Designing a nanobody against the immunity protein Imm1

A tryptophan on a loop is the landmark of this site on Imm1, an immunity protein from Saccharothrix. Around it lie charged side chains, other loops and hydrophobic strand residues. Every complex described here is a model, and every binding outcome is a prediction drawn from such models.

Target sequence: MTATEHPSLWGEQTGQVTVDVTAYATPEDLTRLLLAANPATGAGVGRAWLLRAGVEDDLPTLAVGMRGEVGALEWIDHAGGGRFVPVDGLNPDWAEYFLWGGIDQGMPPRAELPVQRVLEAVSEFVRTGRRPTSVDWVPETA

Starting nanobody: DVQLQESGGGLVQAGGSLRLSCAASGSISSMRIVGWWRQAPGKEREFVARIRRDGGTKLADSVKGRFTISIDSAENTLALQMNRLKPEDTAVYYCFALDGPLYWGQGTQVTVSS

The two are predicted to dock like this:
Amino acid sequence: MTATEHPSLWGEQTGQVTVDVTAYATPEDLTRLLLAANPATGAGVGRAWLLRAGVEDDLPTLAVGMRGEVGALEWIDHAGGGRFVPVDGLNPDWAEYFLWGGIDQGMPPRAELPVQRVLEAVSEFVRTGRRPTSVDWVPETA
Amino acid sequence: DVQLQESGGGLVQAGGSLRLSCAASGSISSMRIVGWWRQAPGKEREFVARIRRDGGTKLADSVKGRFTISIDSAENTLALQMNRLKPEDTAVYYCFALDGPLYWGQGTQVTVSS
């Protein structure tokens, strides 16, 4: 069995740490929830989600953060393709983001973009299930 | 898919020490974050410690100065050294790893007797 079948330790009722985007009828259904969960500007830490286009273990992950006027994106190709961040990302150092239940996700350098660009990328991912083309991606420095 | 297996739990007297280990089927040192959470009977789960891929560590205030988290890259294990244990540290300790997917171990019981 995969790790996704372990009981949630964090009070999750629906698997909110990992979000299957194919369960949403429209991109707006998901982006509305992200906006509602967006911390107030100036909170200093963000909230994060792990988006996937299905339930298979080796599917790529779009890690998404919301932190007021900025958010964050990282593309993770678990089948050996590596990790990618926006070429024009704003943060020089790791930024603090927490998953549901307080798990310290963190977002690497260059992951942060203005929040509206983050939402645009999420909308594209919901529609296509593929790495968003609205972002120019580069490999994350090891 | 990464599988995690905790070991090293047990019964110990207050003031004693235990070392927990977490073995992984994938590379622990390359994970975005690896760490430990715990759940005491009748309480909500709480964060204990984690290491980020850049080497940055964080410990809960309740364990700072007593617990140390580390990775043994040669053995591909995550460790939690727990010193000066108190009855309040009694809990099931869970190893976790985050890389996109979130992986959990099955937990190991630590019991600290007064």
């Amino acid at each position: 069995m995969t790790a996704t079948e372990h009981p949630s330790l964090w009070g999750e009722q629906t698997g909110q740490v990992t979000v299957d985007v194919t369960a949403y009828a429209t991109p707006e259904d998901l982006t509305r929830l992200l906006l509602a969960a967006n911390p107030a500007t100036g909170a200093g830490v963000g909230r994060a989600w792990l988006l996937r286009a299905g339930v298979e273990d080796d599917l790529p992950t779009l890690a998404v953060g919301m932190r007021g006027e900025v958010g964050a994106l990282e593309w993770i190709d678990h089948a050996g393709g590596g990790r990618f961040v926006p070429v024009d990302g704003l943060n020089p150092d790791w930024a603090e983001y927490f998953l549901w239940g307080g798990i310290d996700q963190g977002m690497p350098p260059r992951a942060e973009l203005p929040v509206q660009r983050v939402l645009e990328a999420v909308s594209e991912f919901v529609r296509t299930g593929r790495r968003p083309t609205s972002v120019d991606w580069v490999p994350e420095t090891a | 898919d990464v599988q995690l297996q905790e070991s090293g739990g047990g019964l110990v007297q207050a003031g004693g020490s235990l070392r927990l280990s977490c073995a992984a089927s994938g590379s622990i040192s390359s994970m975005r974050i690896v760490g430990w959470w715990r759940q005491a009977p009748g309480k909500e789960r709480e964060f204990v410690a984690r290491i980020r891929r850049d080497g940055g560590t964080k410990l809960a205030d309740s364990v700072k100065g007593r617990f140390t988290i580390s990775i043994d890259s040669a053995e591909n294990t995550l460790a939690l050294q727990m010193n000066r244990l108190k009855p309040e540290d009694t809990a099931v300790y869970y190893c976790f790893a985050l890389d996109g997917p979130l992986y959990w171990g099955q937990g190991t019981q630590v019991t600290v007797s007064s």

Numbering runs sequentially along each chain, without an antibody scheme. The binder's CDR1 and CDR2 loops face the landmark, target W94, while CDR3 and the framework cover a neighbouring surface. Each variant is compared with the baseline, the best design up to that point.

Q: What happens with R to Y at position 52, in the binder's CDR2?

A: Predicted binding is reduced. The arginine rests against target W94, whereas the tyrosine variant cannot be placed reliably. A rigid ring may fit here less well than a flexible, charged chain.

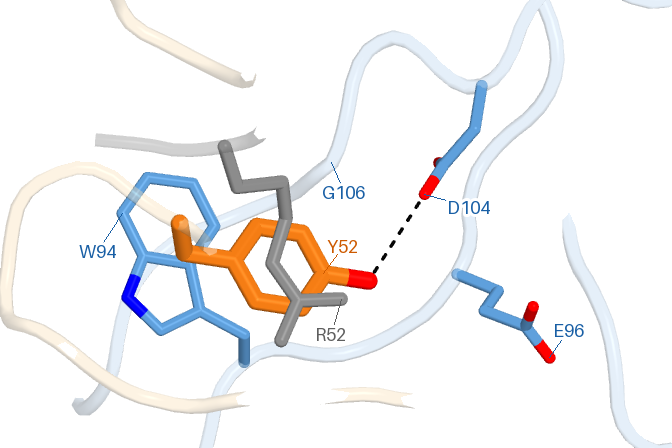
R to Y at position 52 near target W94 and E96, with the old side chain gray, the new one orange and target residues blue. The close-ups each come from a single predicted structure, whose polar contacts are dashed; the text counts only contacts that most of the models share.

Q: How does L to Y at position 98, in CDR3, fare?

A: It is expected to be a weaker binder. The leucine nestles against target L99 and Q105, and with tyrosine the docking becomes uncertain. The larger, polar-tipped ring may not fit that space.

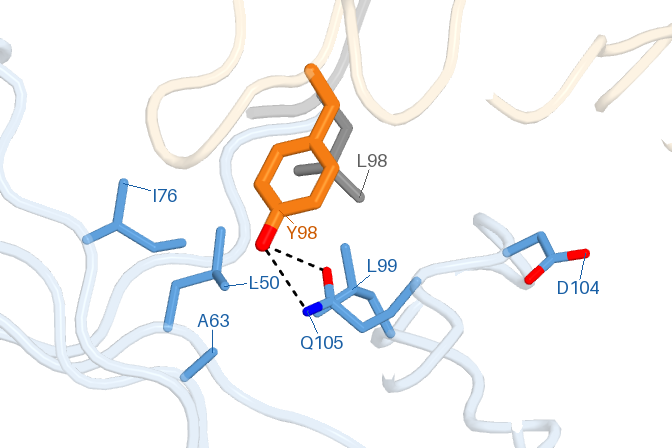
L to Y at position 98, with target L50, L99 and Q105.

Q: What follows from D to E at position 54, in CDR2?

A: The modelled interface deteriorates sharply. The aspartate lies against target W94, and glutamate leaves no dependable binding arrangement. Since the charge is kept, length or shape probably matters.

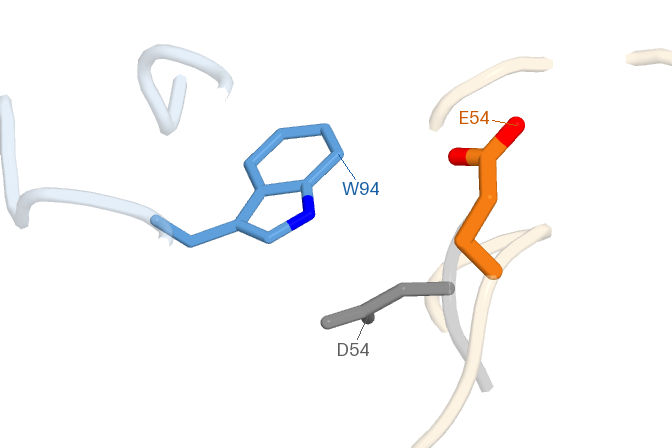
D to E at position 54, beside target W94.

Q: And F to S at position 96, at the base of CDR3?

A: Predicted binding is essentially unchanged, so the baseline stays. The phenylalanine only grazes target I103 and the serine makes no lasting contact, suggesting that the ring adds little to the interface.

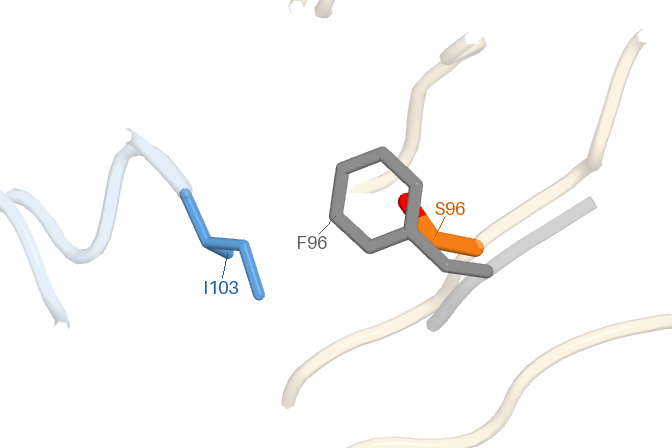
F to S at position 96, beside target I103.

Q: What does R to P at position 32, in CDR1, do?

A: The variant comes out behind in the prediction. The arginine forms a salt bridge with target E74, touches W94 and Q105, and hydrogen-bonds to the G106 backbone. Proline has no hydrogen-bond donor and constrains the loop, which may explain why no convincing complex emerges.

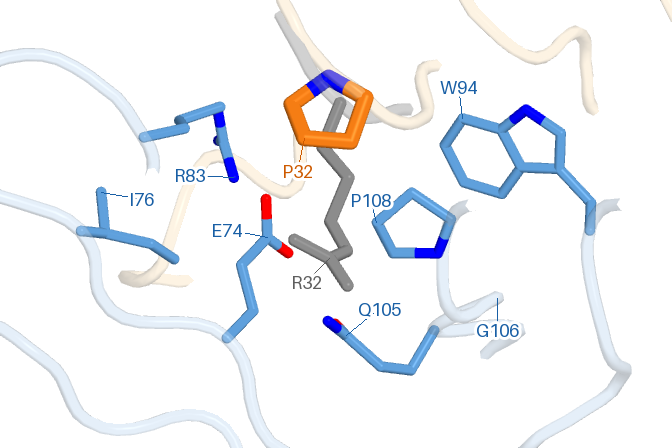
R to P at position 32, with target E74, W94, Q105 and G106.

Q: What is the effect of L to M at position 102, in CDR3?

A: The modelled interface improves, and this becomes the baseline. The leucine sits against target V17, which the methionine only brushes. Binder G100 gains a backbone hydrogen bond to target T18, while binder I33 and R52 lose their packing with target D104 and W94, respectively. These contacts do not clearly explain the gain.

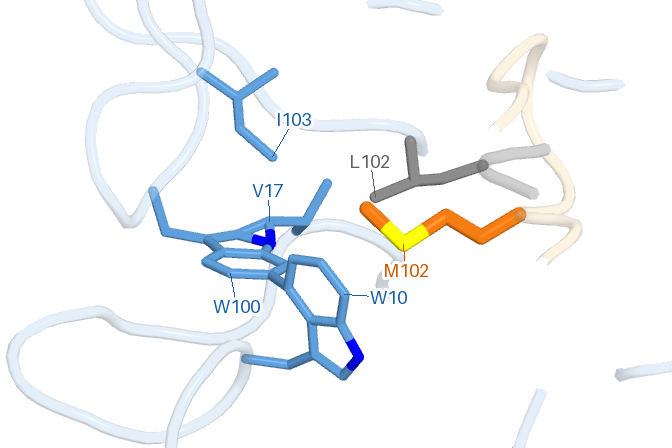
L to M at position 102, with target W10, V17 and I103.

Q: How does R to H at position 32 compare?

A: It is expected to be a stronger binder and is carried forward. Histidine gives up the salt bridge to target E74 but removes a positive charge near target R83. It keeps the Q105 packing and G106 backbone bond, adds contact with W94, and hydrogen-bonds to both the backbone and side chain of Q105. A compact, mostly neutral ring seems to suit this spot.

The binder also shifts, so the gain may be partly indirect. Its I33, R45 and R52 settle against target D104, W10 and W94, respectively, while its CDR3 loses contacts with target L50, H78 and T18.

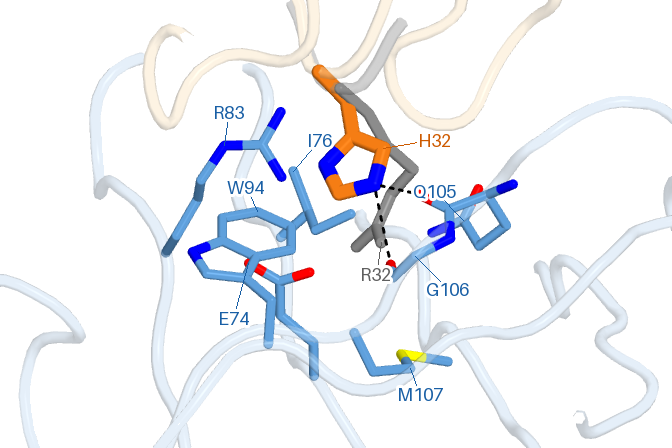
R to H at position 32, with target E74, R83, W94, Q105 and G106.

Q: What about L to V at position 98?

A: The prediction is about level, and leucine stays. Valine keeps the contact with target L99 but no longer reaches Q105, while binder R50 gains packing against target D104. Together with the tyrosine result, this suggests that a smaller aliphatic residue fits more easily than a bulky ring.

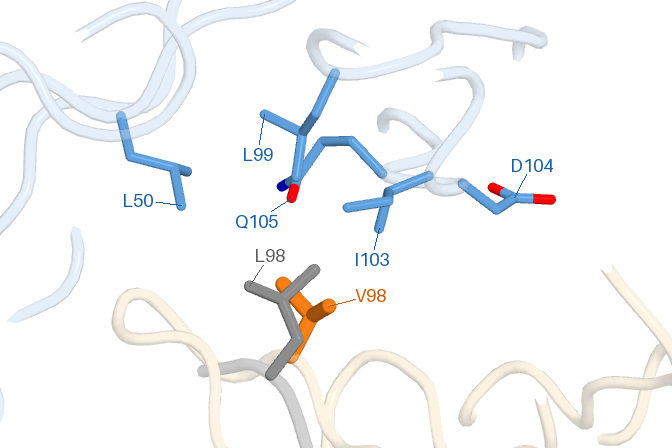
L to V at position 98, with target L99, D104 and Q105.

Q: Where does R to K at position 52 lead?

A: Predicted binding is greatly reduced. In this baseline the arginine lies against target W94 and forms a salt bridge with E96. Lysine keeps the charge yet yields no trustworthy placement. With tyrosine also behind, arginine's combination of reach, charge and a flat tip may be what counts.

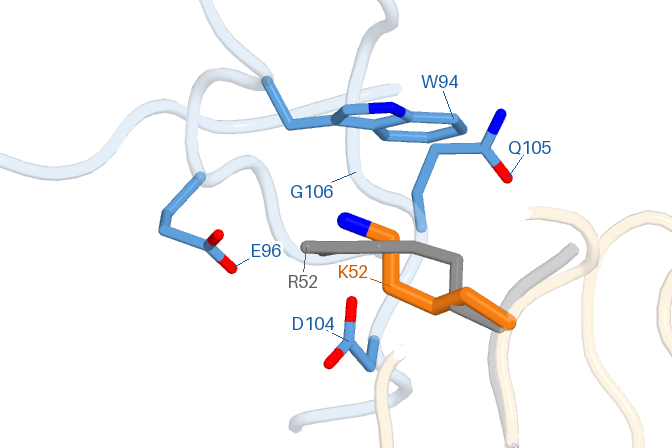
R to K at position 52, laid onto the earlier design's pose, with target W94 and E96.

Q: What changes with H to N at position 32?

A: The modelled interface deteriorates. Asparagine retains only the hydrogen bond to the target's Q105 backbone, losing the packing against W94 and Q105 and the bonds to G106 and the Q105 side chain. It is polar too, but apparently too small to replace the ring.

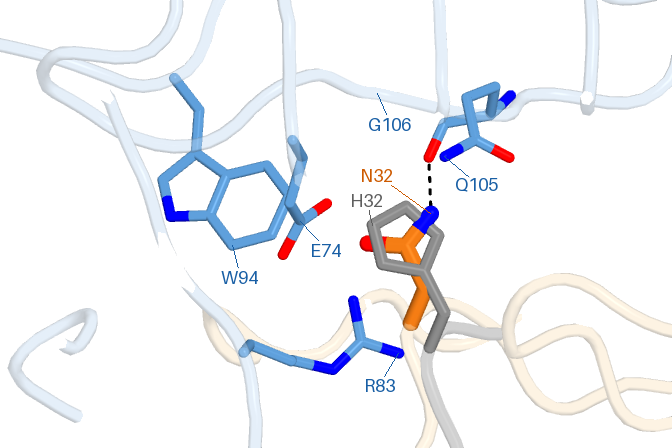
H to N at position 32, with target W94, Q105 and G106.

Q: How does D to P at position 54 turn out?

A: It falls far behind in the prediction. The aspartate's contact with target W94 gives way to an unresolved docking. Proline removes the carboxylate and may distort the CDR2 turn.

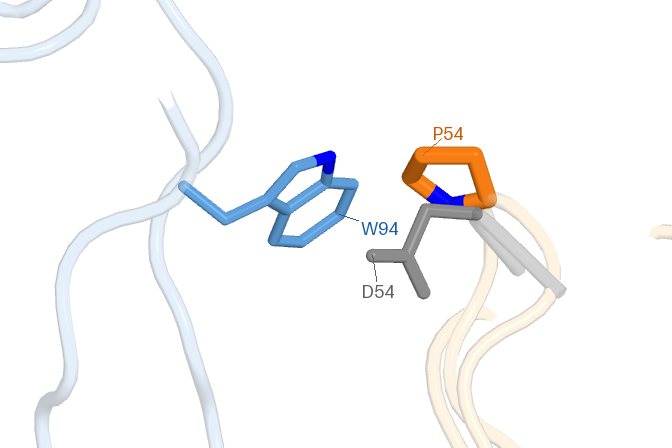
D to P at position 54, laid onto the earlier design's pose, beside target W94.

Q: And D to T at position 54?

A: A much weaker binder is expected. Where aspartate meets target W94, the branched, neutral threonine gives no settled complex. Taken with glutamate and proline, this points to a need for aspartate's particular short, acidic shape.

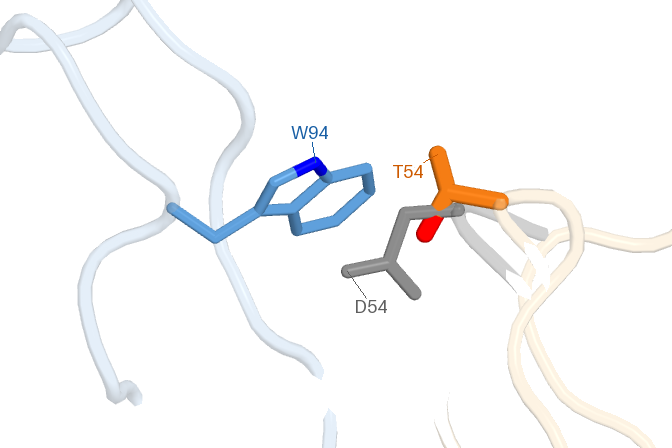
D to T at position 54, laid onto the earlier design's pose, beside target W94.

Q: What results from M to P at position 102?

A: Predicted binding barely changes, and methionine is retained. It now touches target V17 and I103, whereas proline reaches only V17. The binder shifts, its R45 and W104 leaving target W10 and its P101 leaving target H78. The contacts do not show why these losses cost so little.

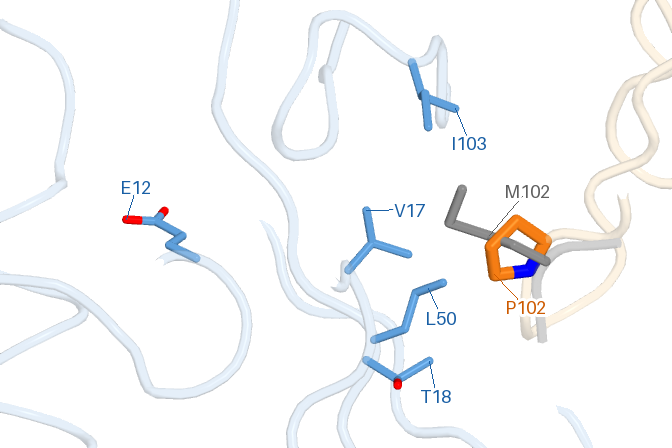
M to P at position 102, with target V17 and I103.

Q: What does R to K at position 53, in CDR2, bring?

A: The modelled interface deteriorates severely. The arginine forms salt bridges with target E74 and E140 and lies against W94 and R83, despite sharing the latter's charge. The lysine variant has no reliable position, perhaps because its small amine cannot span the acids as arginine's broad guanidinium group does.

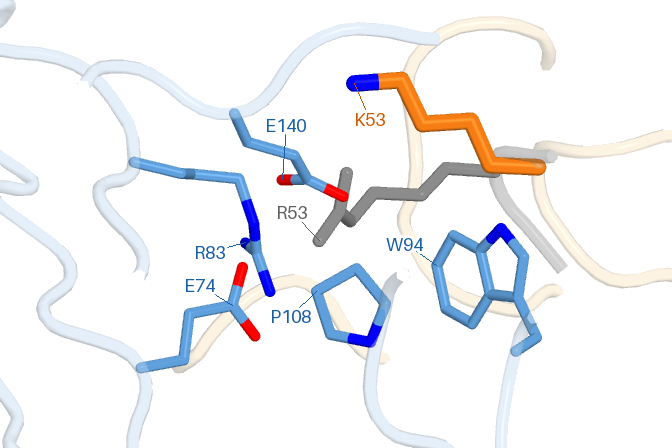
R to K at position 53, with target E74, R83, W94 and E140.

Q: How does R to Q at position 53 do?

A: Predicted binding drops steeply, and the placement is uncertain. Neutral glutamine avoids repulsion from target R83 but cannot form the salt bridges to E74 and E140. Alongside lysine, it suggests that both charge and shape matter here.

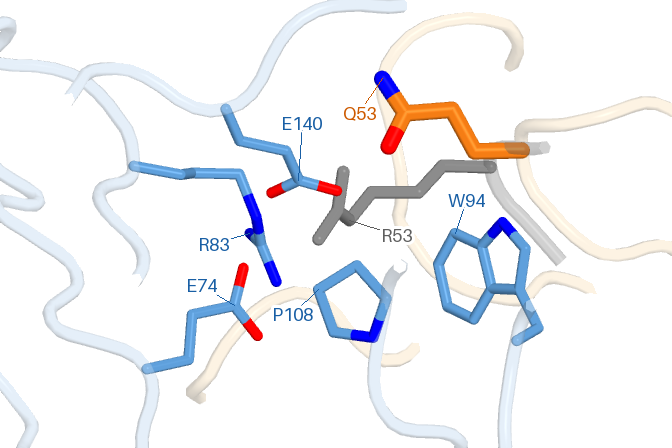
R to Q at position 53, with target E74, R83, W94 and E140.

Q: What happens with P to L at position 101, in CDR3?

A: It comes out far ahead in the prediction and becomes the baseline. Proline touches target H78, while leucine reaches both H78 and the target's R52. Binder G100 gains a backbone hydrogen bond to target T61, binder W104 bonds to the target's P7 backbone, and binder R50 packs against target D104. Binder F96 loses contact with target I103. A longer hydrophobic side chain and a freer backbone plausibly let the loop seat better.

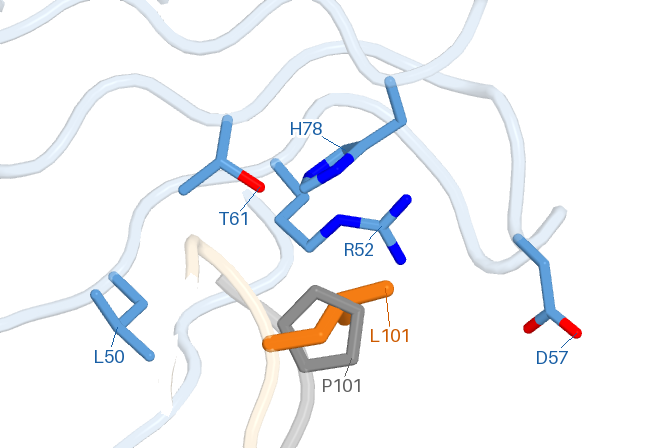
P to L at position 101, with target R52, T61 and H78.

The best design overall carries R to H at position 32, P to L at position 101 and L to M at position 102. It is predicted to bind far better than the starting nanobody, with a confidently modelled interface.

Final sequence: DVQLQESGGGLVQAGGSLRLSCAASGSISSMHIVGWWRQAPGKEREFVARIRRDGGTKLADSVKGRFTISIDSAENTLALQMNRLKPEDTAVYYCFALDGLMYWGQGTQVTVSS

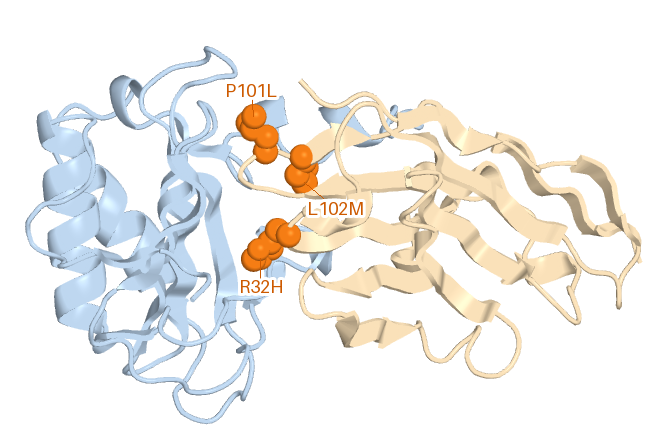
The final complex, with the target pale blue, the binder pale orange and side chains that differ from the start as orange spheres.

The predictions favor a binder that surrounds target W94 with R52, R53 and D54, with R53 also pairing with target E140. At binder position 32 they favor histidine, which packs against target W94 and bonds to the Q105 and G106 backbone. In CDR3 they favor a modest aliphatic residue at 98, leucine at 101 against target R52 and H78, and methionine at 102 near target V17 and I103, where proline does about as well. Position 96 seems to contribute little.

The model also retains salt bridges from binder R50 to target D104 and from binder D99 to target R83, along with framework packing around target W10, though no variant tests these. The predictions argue against tyrosine at binder position 98, proline or asparagine at 32, and every replacement tried at 52 to 54, even those that preserve charge.